User: An arginine on a loop stands out in this mostly helical site on a Pediococcus sigma factor. How do edits to an 87-residue minibinder against it fare?

Target: MKNVKSRMVKRAIHGDQQAFAQLILAQTEYLTRTGYLYLSREVDVQDAISETTLIAFHSISQLQKPELFRTWLTKILIRQCYKRYEEKAYEEYDVTKLAKLPSSLVGATVDEKLDLLGGIKTTE

Starting binder: MFEEMERVISDAKRVLELFLDDKISKAETEKKVGELLREFGEAERTTAAQLAARAGGPGAEEELQEFKKNIAKFNFLMILFSIALSN

Co-folded model of the target and the binder:
Amino acid sequence: MKNVKSRMVKRAIHGDQQAFAQLILAQTEYLTRTGYLYLSREVDVQDAISETTLIAFHSISQLQKPELFRTWLTKILIRQCYKRYEEKAYEEYDVTKLAKLPSSLVGATVDEKLDLLGGIKTTE
Amino acid sequence: MFEEMERVISDAKRVLELFLDDKISKAETEKKVGELLREFGEAERTTAAQLAARAGGPGAEEELQEFKKNIAKFNFLMILFSIALSN
Repeated sequence: MKNVKSRMVKRAIHGDQQAFAQLILAQTEYLTRTGYLYLSREVDVQDAISETTLIAFHSISQLQKPELFRTWLTKILIRQCYKRYEEKAYEEYDVTKLAKLPSSLVGATVDEKLDLLGGIKTTE
Repeated sequence: MFEEMERVISDAKRVLELFLDDKISKAETEKKVGELLREFGEAERTTAAQLAARAGGPGAEEELQEFKKNIAKFNFLMILFSIALSN
């Protein structure tokens, strides 16, 4: 039984896109529970899972040991969860809270505000 | 109010499982995905109208989060379809 999972991971590593989709579909409940360790809303968890899926799809060929698939996938998910956590922290530090800053900072550009907040978000 | 969105999501998952189990062809799957996209779009519009009518009322924020959640769930399945159908 465990050998079947390893074979499917090897197939995905070598470009079998149906094997990849089947692996991710099988991990959905695990990824959801794991995302809730870091994020409070299911929509944020689902968005993190979607981005994790895209990143994993484009990088699975770099996975050297098929048996490390879940650990590897989980690390990608955790990074996506932290990215969204940081975005949420910036949103909670909204314009109303900025009204307590000196007036010169209230009128600052987006780049200047991001520098003041320690670079939590960057605009393109 | 989310029954139709949830039905289409459940149908999408079932169709993906059938394709991955070799029960339906790629061409049939592509046809069903087109139908699912149209059905979800209709369910989304209907649900959005119901949300607008209830805006500012009790539970409106929870309903908005449920709406966004269903959209995110459907989008996830569409990503998997895109990957699975690409050869």

Expert: That arginine is the target's R41, which the binder's third helix meets while the first helix lies across target Q18 to L25. Every structure and binding effect here is computed, not measured.

User: With the start as the running best, what does binder edit L80V do?

Expert: Computed binding goes down. L80, on the third helix, rests against target I24 and L25, and the variant cannot be placed reliably. Valine may be too short for this hydrophobic patch.

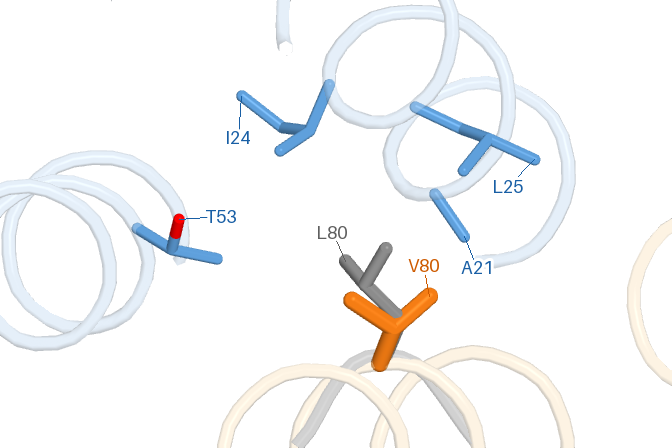
L80V near target I24 and L25, with the old side chain gray, the new one orange and target residues blue. Each close-up shows one of several predicted models, with close polar atoms joined by dashes; the text goes by what most predictions agree on, which may be fewer bonds.

User: What about K68R?

Expert: It scores below the running best. The third-helix lysine leans on target V43, and with arginine the placement becomes uncertain. Both are positive, so shape may matter, but the contacts do not settle it.

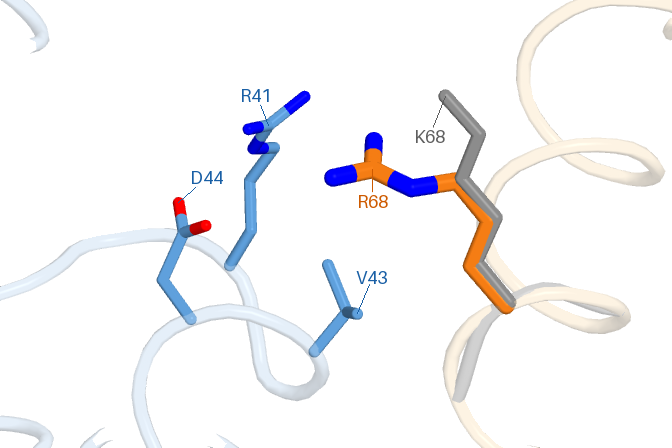
K68R beside target R41, V43 and D44.

User: And F19M?

Expert: Predicted binding is reduced. The first-helix ring lies against target Q18, and no dependable complex emerges with methionine. A flexible chain may be a poor substitute for that flat face.

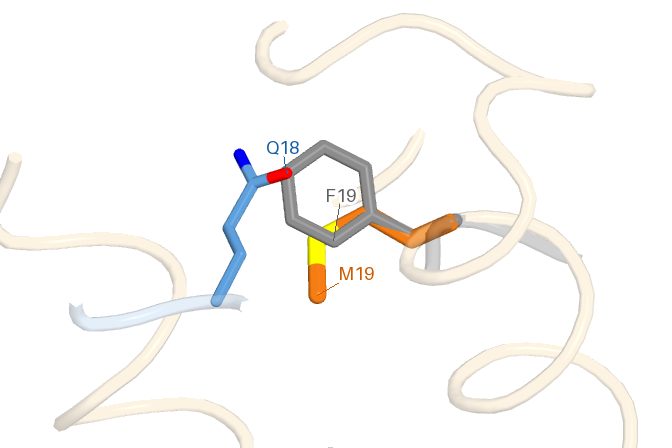
F19M beside target Q18.

User: How do K13Q, L16G, F76Y and S86A fare together?

Expert: The set is computed to be unfavorable, and its pose is unsure. Beforehand, K13 has no lasting contact, L16 meets target L25, F76 covers target I24 and I49, and S86 grazes target Q17. Glycine removes a hydrophobic side chain and tyrosine adds a hydroxyl near nonpolar residues, but neither effect is isolated.

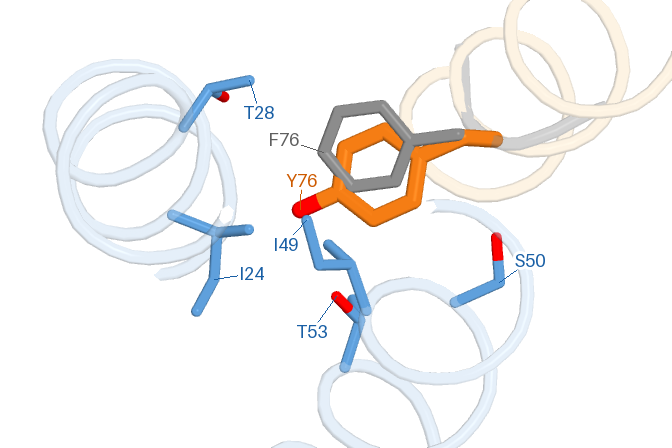
F76Y near target I24, T28 and I49.

User: What happens with L80I?

Expert: The variant scores below the running best and has no reliable placement. Isoleucine matches leucine's size but, like valine, branches next to the backbone. This suggests that target I24 and L25 suit leucine's shape in particular.

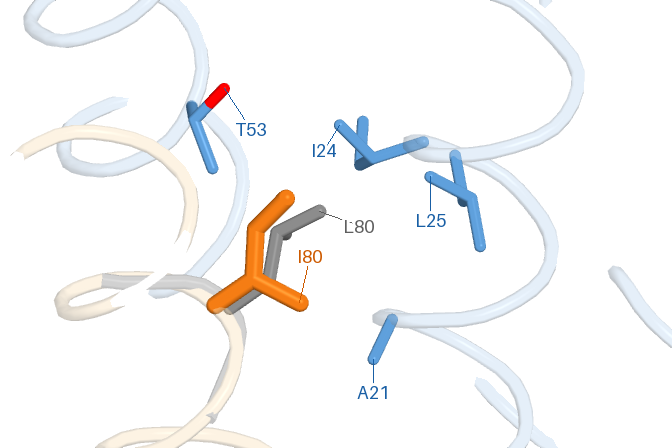
L80I near target A21, I24 and L25.

User: What about K13R, Q65E, K68Q and K73R together?

Expert: Predicted binding is greatly improved, making this the running best. The pose shifts, and E65 forms a salt bridge with target R41 where glutamine made a hydrogen bond. Q68 keeps the contact with target V43, and R13 brushes target L25. R73 stays against target Q46, while the salt bridge to target E42 passes from position 73 to binder K69. Better charge pairing is a plausible cause, though no single edit can be credited.

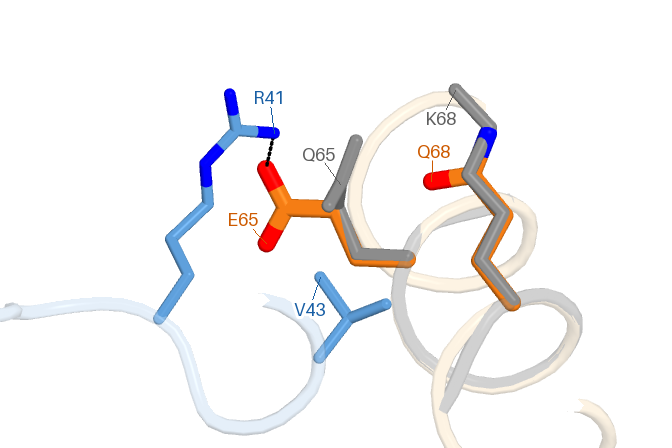
K68Q and Q65E beside target R41 and V43.

User: From there, what do L20Y, L80Q, S82N and A84D do?

Expert: Computed binding goes down sharply, with no trustworthy pose. L20 had lain across target Q18, A21 and Q22, with A84 lightly touching nearby, and S82 had hydrogen-bonded to the backbone of target L117 and G118. Polar glutamine in place of L80 probably suits target I24 and L25 poorly, but any of these edits could contribute.

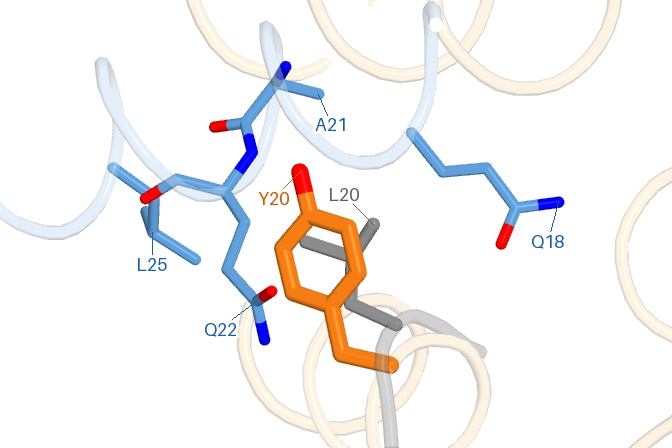
L20Y near target Q18, A21, Q22 and L25.

User: And I9T?

Expert: It is computed to be unfavorable. Neither residue at this first-helix position keeps a contact with the target, so the interface offers no direct explanation. The pose shifts, perhaps because threonine supports the helix less well.

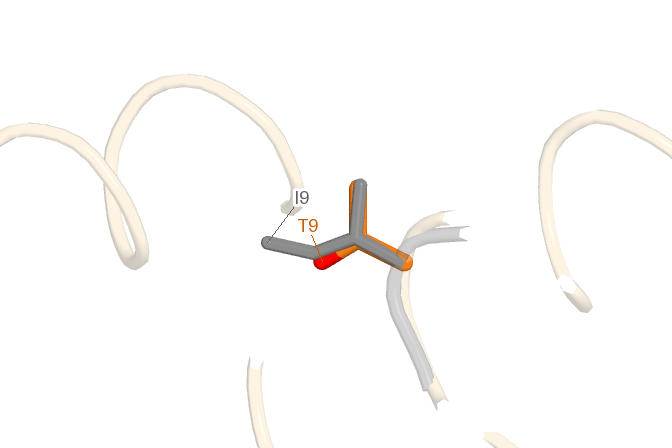
I9T, with no target residue close enough to draw.

User: What does I83F do?

Expert: It scores far below the running best. I83, late in the third helix, nestles among target Q17, F20 and F57. The variant's placement is unresolved, and the larger ring may not fit there.

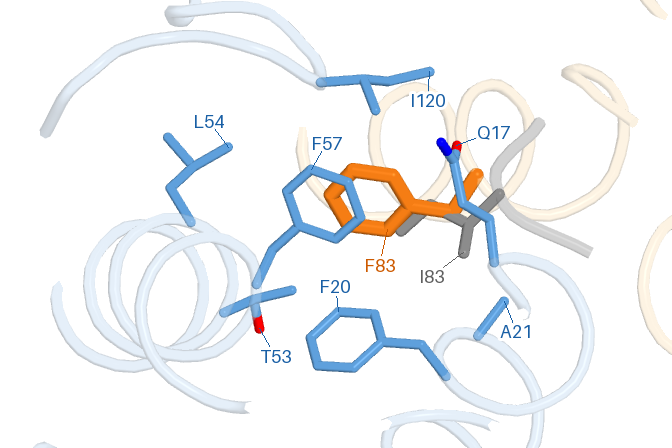
I83F among target Q17, F20, L54 and F57.

User: How about S82E?

Expert: Predicted binding is reduced. Glutamate gives up serine's hydrogen bonding to the backbone of target L117 and G118, and its contact with L117. Binder R13 settles onto target L25, apparently without making up for that. A long side chain with no hydrogen to donate seems ill suited here.

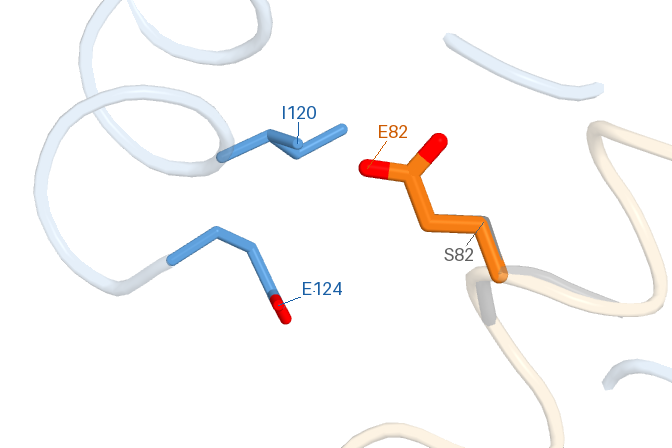
S82E near target I120 and E124.

User: And D21E?

Expert: Computed binding goes up, and E21 joins the running best. The first-helix aspartate only grazes target Q22, and glutamate has no persistent contact in the shifted pose. The contacts do not explain the gain, though glutamate generally suits a helix better.

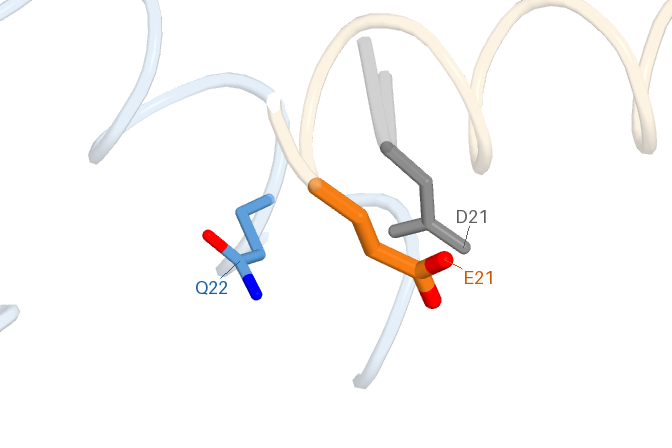
D21E near target Q22.

User: What comes of F19L, I79Y, I83T and A84P?

Expert: Together they are computed to be strongly unfavorable, and the binder sits differently. I79 had met target S50 and L54, whereas Y79 lies against target L37 and Y38 and hydrogen-bonds to the L37 backbone. T83 leaves target Q17, F20 and F57 for a hydrogen bond with Y38, and L19 and P84 hold no contact. Proline may distort the helix, and the new bonds seem a poor trade for the original packing.

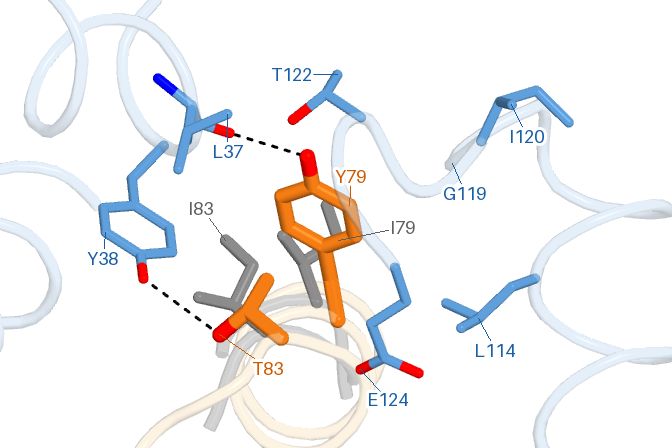
I79Y and I83T near target L37, Y38 and I120.

User: What about L16V?

Expert: Predicted binding is greatly reduced. Leucine reaches from the first helix onto target L25, which valine only skims. The pose shifts and binder E65 loses its salt bridge to target R41, suggesting that leucine's reach helps seat the whole binder.

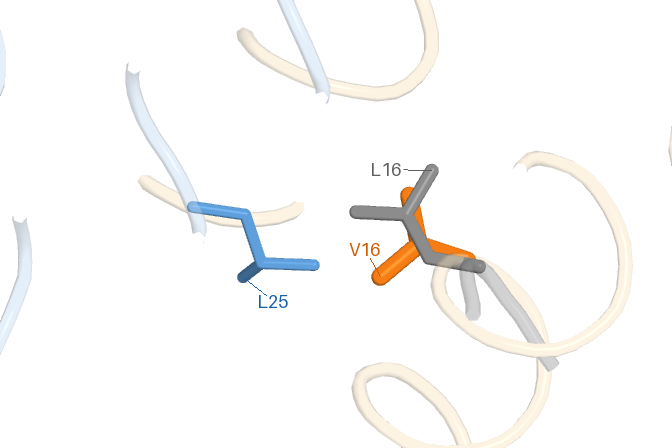
L16V beside target L25.

User: And A84F?

Expert: The variant scores far below the running best and cannot be positioned with confidence. The third-helix alanine sits just within reach of target Q17, Q18 and A21, probably leaving too little room for a ring.

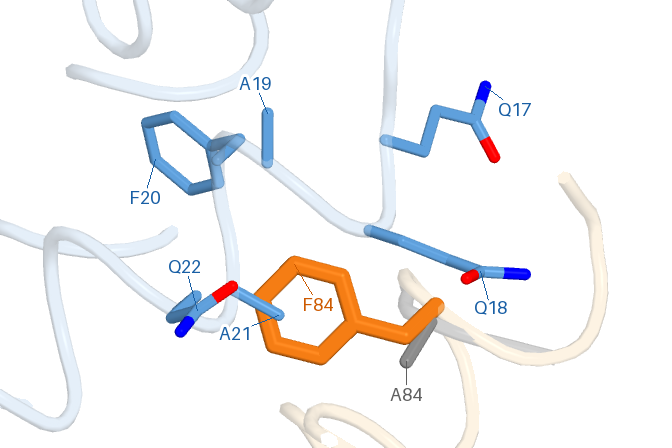
A84F near target Q17, Q18 and A21.

User: How do L20M, L64P, F76K and A84D fare?

Expert: Computed binding goes down steeply, and the pose is uncertain. Lysine replaces the ring covering target I24 and I49 with a charge, and aspartate brings another close to target A21. L20's fit against target Q18, A21 and Q22 may change too. L64 has no regular target contact, but proline could disrupt the third helix. These effects cannot be separated.

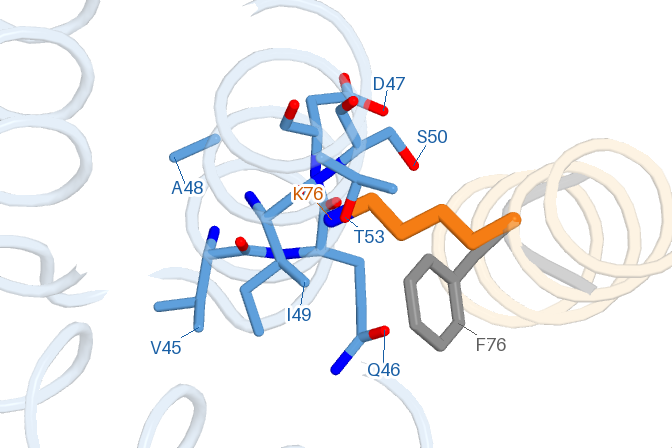
F76K near target Q46, I49 and S50.

User: What does F19L do alone?

Expert: It is computed to be unfavorable. The pose shifts, and leucine makes only glancing contact with target Q18. Taken with the methionine variant, this suggests that the flat ring matters beyond being hydrophobic.

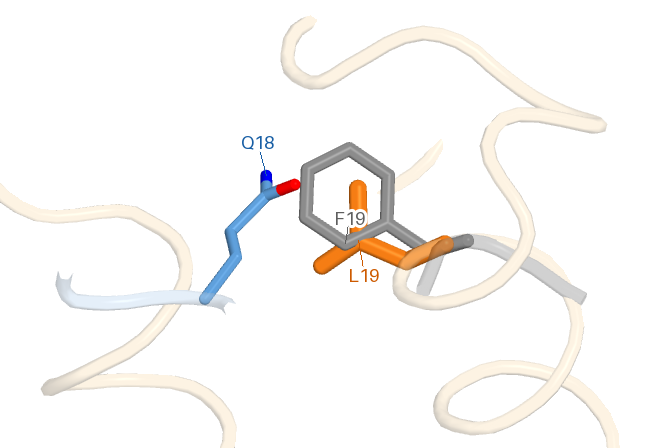
F19L beside target Q18.

User: And R73H?

Expert: Predicted binding is heavily reduced, with no dependable placement. Arginine extends from the third helix along target Q46. Histidine is shorter and mostly neutral, so it may lack the reach or charge that lysine and arginine offer.

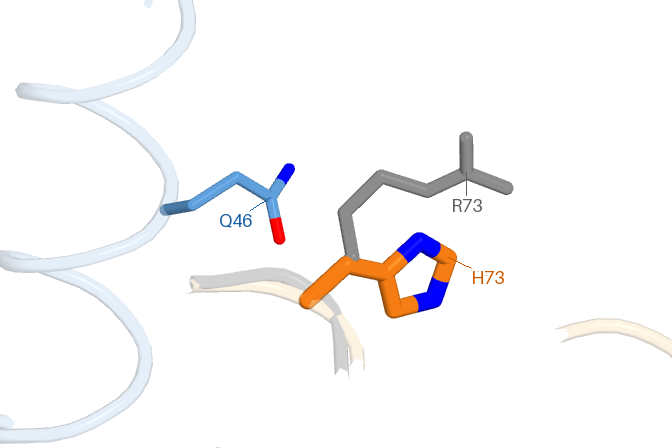
R73H beside target Q46.

User: What about D22N?

Expert: It scores above the running best and is carried forward. The pose shifts, yet both residues at this loop position merely brush target Q18. Removing a negative charge may help, but the contacts do not show why.

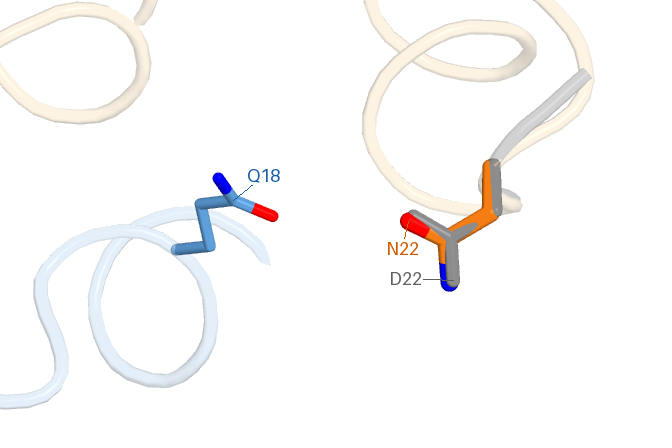
D22N near target Q18.

User: Which design is best overall, and what does this target want?

Expert: The best carries K13R, D21E, D22N, Q65E, K68Q and K73R. Its predicted binding is greatly improved over the start, and its interface is modelled with confidence.

Final binder: MFEEMERVISDARRVLELFLENKISKAETEKKVGELLREFGEAERTTAAQLAARAGGPGAEEELEEFQKNIARFNFLMILFSIALSN

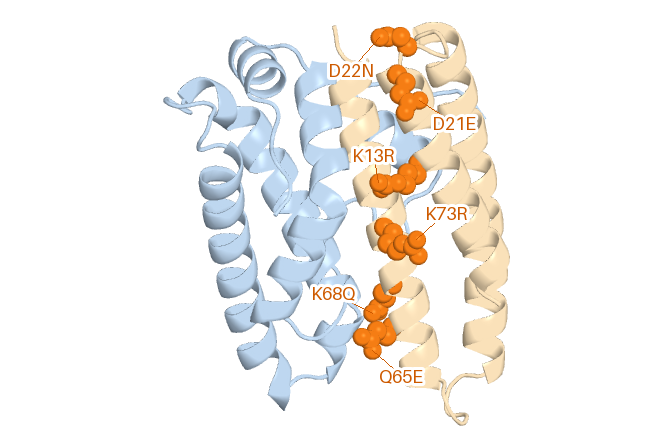
The final complex, with the target pale blue, the binder pale orange and side chains that differ from the start as orange spheres.

The predictions favor a hydrophobic strip on the binder's third helix: F76 on target I24 and I49, I79 on S50 and L54, L80 on I24 and L25, and I83 among Q17, F20 and F57. From the first helix, L16 and R13 meet target L25, F19 lays its ring on Q18, and L20 spans Q18, A21 and Q22. Single edits support leucine at 16 and 80, phenylalanine at 19 and isoleucine at 83, while 20, 76 and 79 change only in groups.

Around this core, the predictions favor complementary polar side chains: binder E65 with target R41, K69 with E42, a long basic residue at 73 along Q46, and S86 hydrogen-bonding to Q17. E21 and N22 help for unclear reasons. In the binder, the predictions argue against bulky rings at 83 or 84, early-branching residues at 16 or 80, glutamate at 82, threonine at 9 and arginine at 68. Less certainly, they also disfavor prolines in the third helix and charges in the hydrophobic strip.